Interviewer: The starting design is a 93-residue minibinder, and its target is a BlaI/MecI/CopY family transcriptional regulator from Bacillota.

Target sequence: MEKKEFNDCKNLSECESMIMKTIWDHGEDMSLSDLMEALRTRYGKDYARTTVSTFLLKLYDKGFARTYRKGRNTYICPLKTEEEYRQKLLQEEMDFWYQGRASNLVAALGNGNKISREDIKEIRRILDELDD

Starting binder sequence: SGIAEEVARRARRVIRRRGFKNVHDFLHAAYRRAKERIGPEEAARFINKMELVLLYILFPEEPFTEADYATIRALLANPELLSEMLELVREFE

Modelled complex:
């Protein structure tokens, strides 16, 4: 149940995530040619252009990226930031496993010895700042 | 093929007259229209093929691989598929 539902909570497939991570790490709009090369060298994925284009249309449909022409080349513009996506994933995990309550997540981390004493100090500091 | 050139000619005209910023802006709109009829997976595959045809004819400088050219040749030899592309482009006219 947990692993199956955890996988079902993801918004992007594994391949879609690799593509978006590559684009986000690029730091600016990325050419399709550079994307295909990066997928090959970084992940060992030697996809045909049509395969990458299919993923890009799915990513467009999900609101993550769009394509356009610049000069002689096709380029990809990300429409969401990596931080936005990470926050979405975190919220979905909190909603599914922790009833949408950050305190439940923190308690679960504490019960598993997943929060170091240094982390506790940092968390307290962060919470104190929010009260101000 | 003559049908492929007609698809590209009409698509270029649609892009100009409907104010699409570029061919991919049009392809995104075409994808949304096709998705309503045949679902997201079939629409993505169909629009990919249309993209290749349009880029091949309208942008000969596109850096296609040898595998891409093989796919394009098969597409250009498929008049029924090209006619379906033409019908979709006409919906935007």
């Amino acid at each position: 149940m947990e692993k199956k539902e955890f996988n079902d909570c993801k918004n992007l497939s594994e391949c879609e995530s690799m593509i978006m991570k590559t684009i986000w790490d690029h730091g600016e709009d990325m050419s399709l040619s550079d994307l295909m090369e990066a997928l090959r060298t970084r992940y060992g994925k030697d996809y045909a252009r049509t395969t990458v284009s299919t993923f890009l249309l799915k990513l467009y449909d999900k609101g993550f990226a769009r394509t356009y022409r610049k000069g002689r080349n096709t380029y990809i513009c990300p429409l969401k930031t990596e931080e936005e996506y990470r926050q979405k994933l975190l919220q979905e995990e909190m909603d599914f496993w922790y009833q949408g309550r950050a305190s439940n997540l923190v308690a679960a981390l504490g019960n598993g010895n997943k929060i170091s004493r240094e982390d506790i100090k940092e968390i307290r500091r962060i919470l104190d700042e929010l009260d101000d | 093929s003559g049908i492929a050139e007609e698809v590209a000619r009409r698509a270029r005209r649609v892009i100009r007259r409907r104010g699409f910023k570029n061919v991919h802006d049009f392809l995104h709109a075409a994808y949304r229209r096709a998705k309503e009829r045949i679902g997201p997976e079939e629409a993505a595959r169909f629009i990919n093929k249309m993209e290749l045809v349009l880029l091949y004819i309208l942008f000969p400088e596109e850096p296609f691989t040898e595998a891409d050219y093989a796919t394009i040749r098969a597409l250009l030899a498929n008049p029924e598929l090209l006619s379906e592309m033409l019908e979709l482009v006409r919906e935007f006219e």

How does the binder sit?

Designer: Its second and third helices lie across a helix and a strand of the target, while a loop and its fourth helix reach the target's arginines, among them Arg49 and Arg69. All structures and binding outcomes here are computed predictions, with nothing measured experimentally. Each round makes a replacement in the template, the best design so far.

Interviewer: Does the binder lose affinity with Asp68 to Glu?

Designer: No, it gains predicted affinity, and this becomes the template. Either acid rests against the target's Arg49 from the fourth helix, though the longer glutamate may reach it more comfortably. Elsewhere, binder Leu55 picks up contact with target Arg69, while binder Glu61 loses its salt bridge to that arginine.

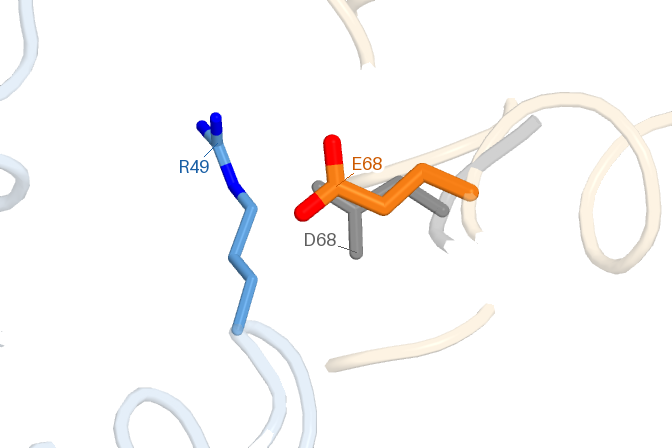
Asp68 to Glu beside target Arg49, with the old side chain gray, the new one orange and target residues blue. Each close-up shows one of several predicted models, with close polar atoms joined by dashes; some don't hold up in repeat predictions, and the text doesn't count them.

Interviewer: Does Glu62 to Gln make a poorer binder?

Designer: Yes, a far poorer one in the prediction. This loop glutamate forms salt bridges with the target's Arg49 and Arg69, and the variant has no reliable placement. Glutamine is similar in size but neutral, suggesting that the charge matters.

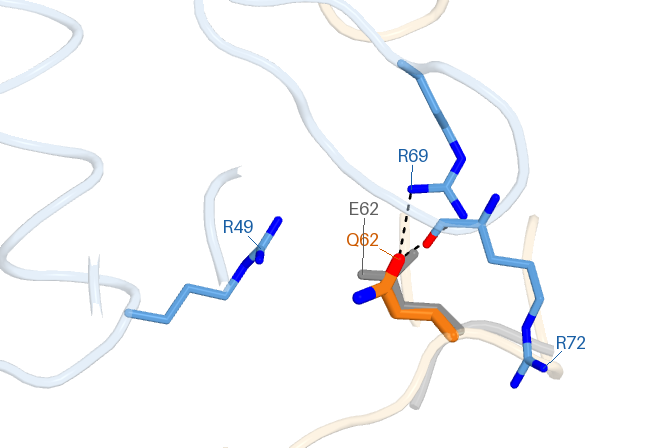
Glu62 to Gln, with target Arg49, Arg69 and Arg72.

Interviewer: Is Glu51 to Thr stronger or weaker than the template?

Designer: Much weaker, as modelled. The glutamate hydrogen-bonds to target Ser53 from the third helix, and with threonine the complex becomes uncertain. A short, branched side chain may both lack reach and suit the helix less.

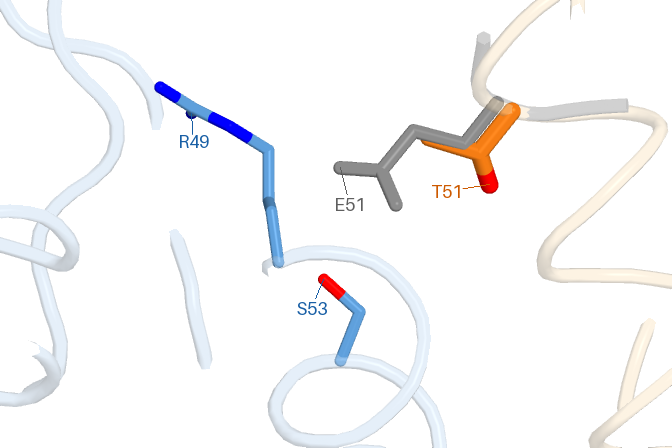
Glu51 to Thr, with target Arg49 and Ser53.

Interviewer: Does His28 to Gln cost affinity?

Designer: Yes, a large loss is predicted. This second-helix histidine lies against the target's Tyr60, Arg66 and Thr67 and hydrogen-bonds to Thr67. Glutamine yields no trustworthy pose; it can form hydrogen bonds, but probably cannot reproduce the ring's fit.

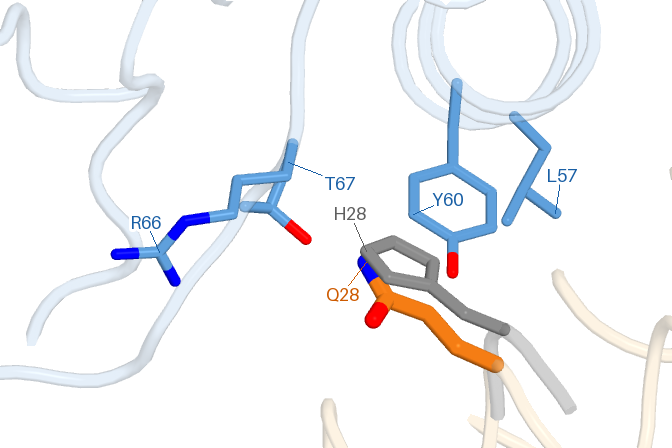
His28 to Gln, with target Leu57, Tyr60, Arg66 and Thr67.

Interviewer: Is the Phe64 to Tyr variant a poorer binder?

Designer: Yes, it is expected to be far poorer. The loop phenylalanine only grazes target Arg49, yet adding a hydroxyl leaves the binder's position unresolved. The contacts do not explain this.

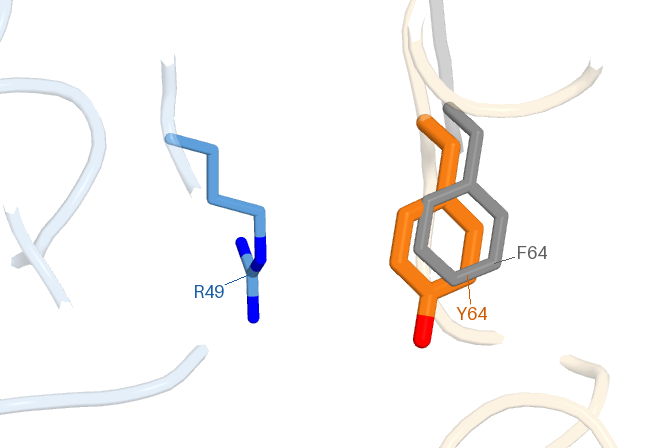
Phe64 to Tyr, with target Arg49.

Interviewer: Stronger or weaker with Phe59 to Val?

Designer: Far weaker, by the prediction. The loop's phenylalanine lies against target Arg69, and valine gives no dependable complex. A flat aromatic face likely offers arginine a surface that small, branched valine cannot.

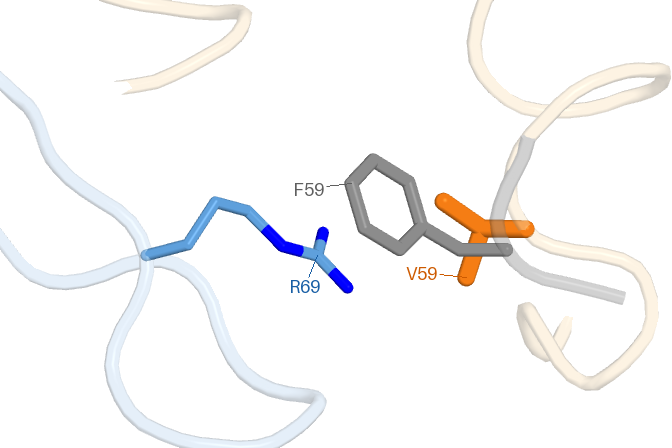
Phe59 to Val, with target Arg69.

Interviewer: Does Phe59 to Gln lose affinity?

Designer: Yes, computed affinity falls sharply, and no convincing pose emerges. Glutamine is longer than valine, but its flexible, polar side chain seems no substitute for a ring against target Arg69.

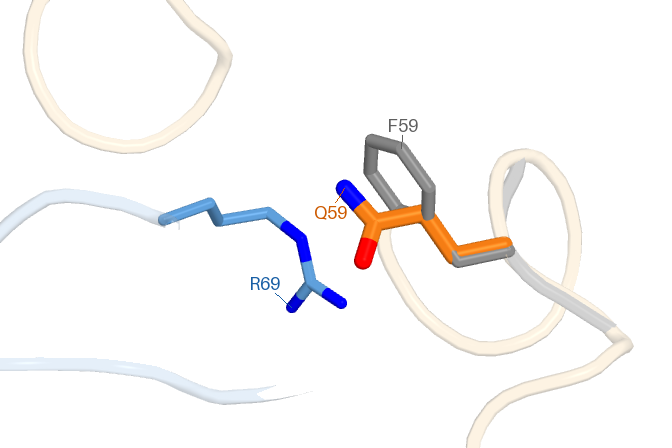
Phe59 to Gln, laid onto the earlier design's pose, with target Arg69.

Interviewer: Does Tyr31 to Lys give a poorer binder?

Designer: Yes, much poorer as modelled. From the second helix, tyrosine covers the target's Leu57 and Asp61. Lysine could in principle pair with the aspartate, but the variant cannot be placed reliably, perhaps because the leucine needs the ring's broad surface.

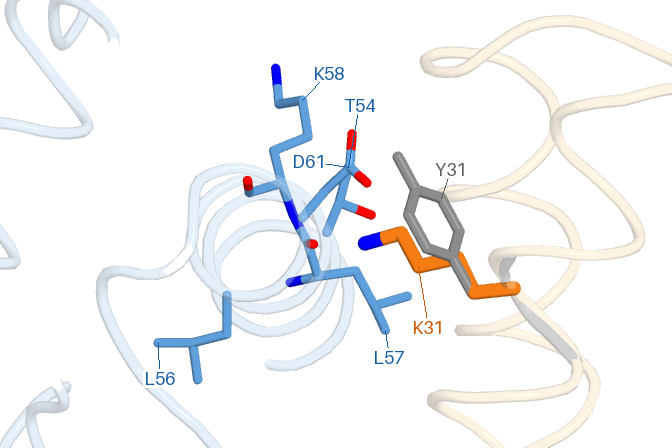
Tyr31 to Lys, laid onto the earlier design's pose, with target Thr54, Leu57, Lys58 and Asp61.

Interviewer: Is Phe59 to Asp stronger or weaker?

Designer: Predicted binding is far weaker. An acid might seem a natural partner for target Arg69, but the binder finds no settled position. Opposite charge apparently cannot make up for the ring's packing.

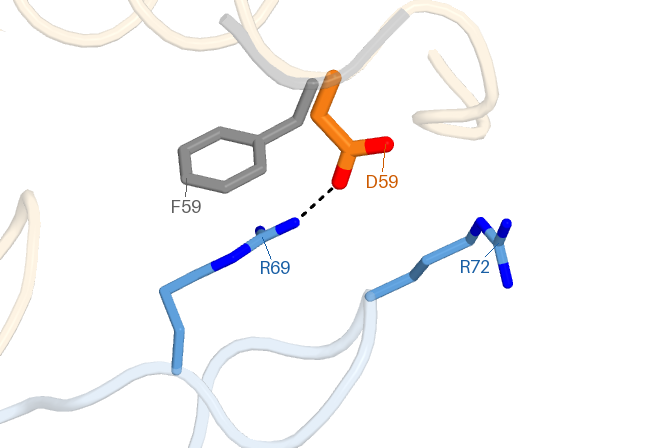
Phe59 to Asp, with target Arg69 and Arg72.

Interviewer: Is affinity lost with Asn22 to Asp?

Designer: No, predicted affinity rises, and Asp22 joins Glu68 in the template. The loop asparagine only brushes target Tyr68, whereas aspartate nestles against Tyr68 and Arg69 and hydrogen-bonds to the Arg69 backbone. Its negative charge plausibly suits the nearby arginine. Binder His24 also gains hydrogen bonds to target Thr67 and Thr74. Binder Glu51 loses its bond to target Ser53, so that bond alone seems dispensable.

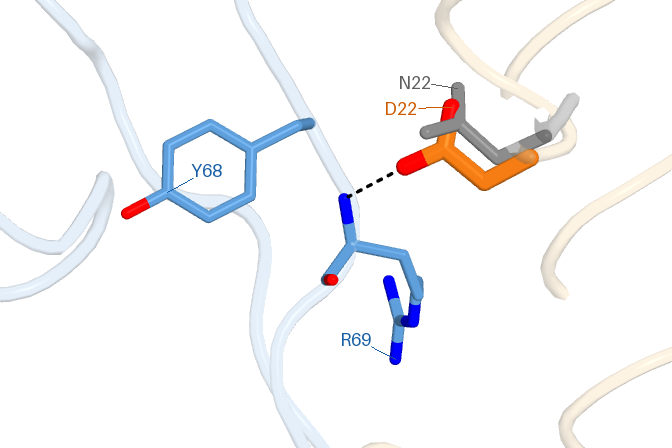
Asn22 to Asp, with target Tyr68 and Arg69.

Interviewer: Is Phe59 to Tyr a poorer binder than this template?

Designer: No, it is predicted to be about equivalent, and the template keeps phenylalanine. Both rings lean on target Arg69. Alongside valine, glutamine and aspartate, this points to a need for an aromatic side chain.

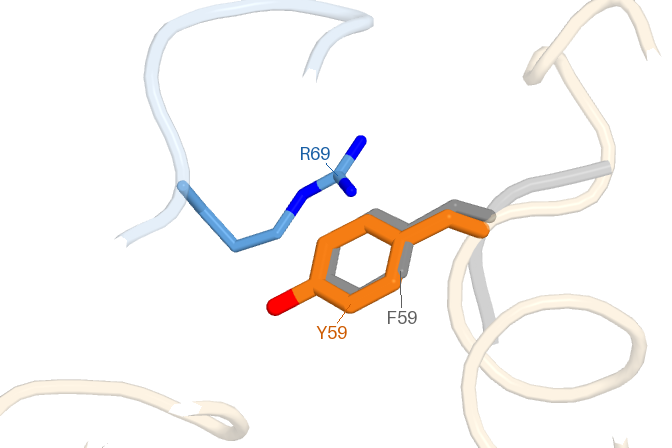
Phe59 to Tyr, with target Arg69.

Interviewer: Stronger or weaker with Glu62 to Trp?

Designer: Weaker, as computed. The salt bridges to target Arg49 and Arg69 give way to packing against Arg69, Arg72 and Asn73. Binder Glu68 gains a salt bridge to target Arg49, but binder Asp22 loses its packing with Arg69, and binder His24 its hydrogen bond to target Thr67. Tryptophan's large surface may partly offset the missing charge, as glutamine's cannot.

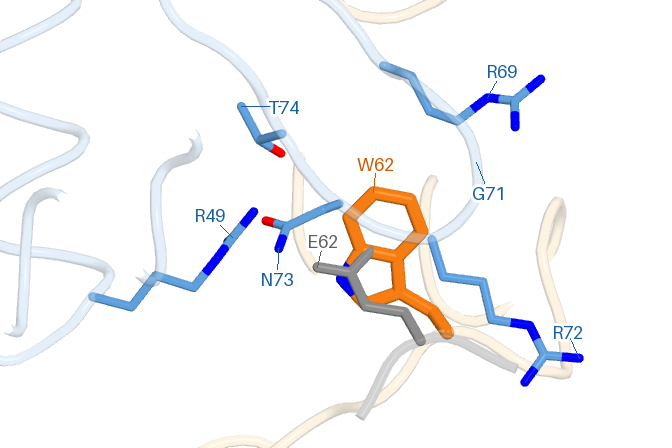
Glu62 to Trp, with target Arg49, Arg69, Arg72 and Asn73.

Interviewer: Does Arg32 to Glu lose affinity?

Designer: No, predicted affinity is roughly preserved, and the template stays as it is. The second-helix arginine hydrogen-bonds to target Tyr60, while glutamate gives that up and sits near the like charge of target Asp61. The contacts do not explain why this is tolerated.

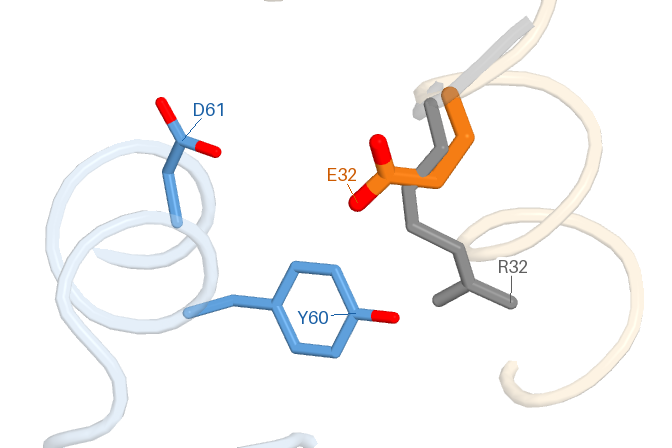
Arg32 to Glu, with target Tyr60 and Asp61.

Interviewer: Does Asp22 to Val make a poorer binder?

Designer: Yes, far poorer in the prediction. Aspartate fits against target Tyr68 and Arg69, whereas valine leaves the pose in doubt. Its nonpolar side chain has no charge and cannot hydrogen-bond to the Arg69 backbone, which may account for the drop.

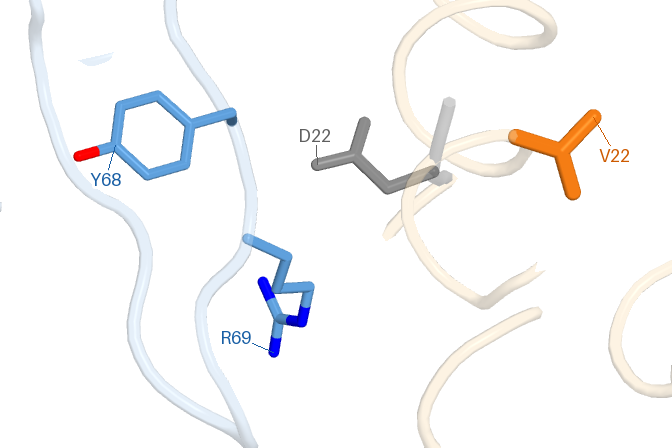
Asp22 to Val, with target Tyr68 and Arg69.

Interviewer: Is Glu41 to Ser stronger or weaker?

Designer: Neither, it is modelled about on par, and the template keeps glutamate. A salt bridge from the third helix to target Lys58 dwindles to a faint touch, so that pairing probably contributes little.

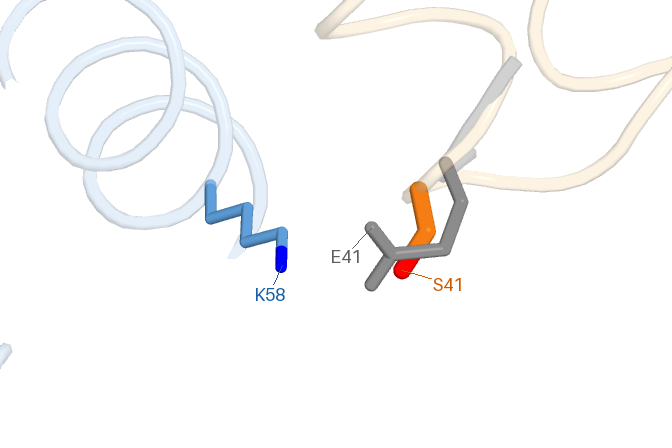
Glu41 to Ser, with target Lys58.

Interviewer: Does Asn48 to Ala cost affinity?

Designer: No, it gains predicted affinity and becomes the template. The third-helix asparagine touches target Ser53 and hydrogen-bonds to Thr54. Alanine gives up that bond and tucks against Thr50, Ser53 and Thr54. Binder Glu51 regains its hydrogen bond to target Ser53, and binder Glu68 forms a salt bridge with target Arg49. A small, helix-favoring residue may let the surfaces fit more closely.

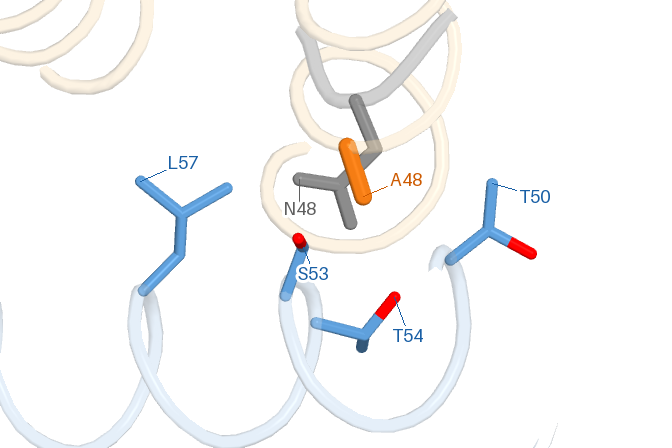
Asn48 to Ala, with target Thr50, Ser53, Thr54 and Leu57.

Interviewer: Which design ranks best overall?

Designer: The one carrying Asp68 to Glu, Asn22 to Asp and Asn48 to Ala. It is predicted to bind far better than the start, with a confidently modelled interface.

Its sequence is: SGIAEEVARRARRVIRRRGFKDVHDFLHAAYRRAKERIGPEEAARFIAKMELVLLYILFPEEPFTEAEYATIRALLANPELLSEMLELVREFE

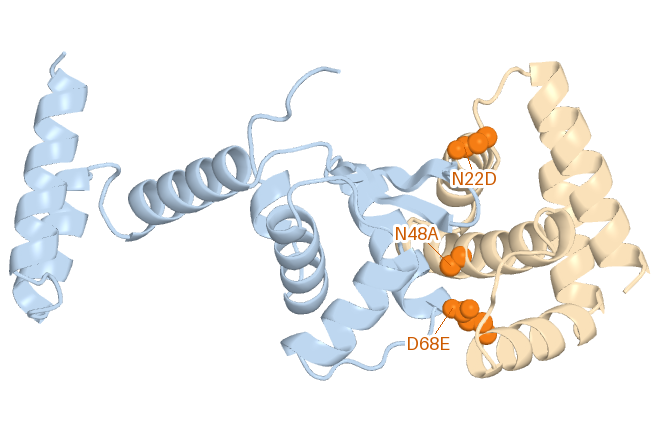
The whole final complex, with the target pale blue, the binder pale orange, and binder side chains Asp22, Ala48 and Glu68 as orange spheres.

Interviewer: What does this target want from a binder?

Designer: Around the target's Arg49 and Arg69, the predictions favor acids at binder positions 22, 62 and 68, specifically aspartate at the first and glutamate at the others, plus phenylalanine or tyrosine at 59. Across the target's Leu57, Tyr60 and Thr67, they favor the rings of binder Tyr31 and His28. Against its Thr50, Ser53 and Thr54, they favor a small alanine at binder position 48, with glutamate kept at 51.

Binder positions 32 and 41 look more forgiving, although each has only one replacement to judge by. The predictions argue against removing the charge at 22 or 62, trading the rings at 28, 31 or 59 for nonaromatic side chains, putting threonine at 51, or adding a hydroxyl to Phe64.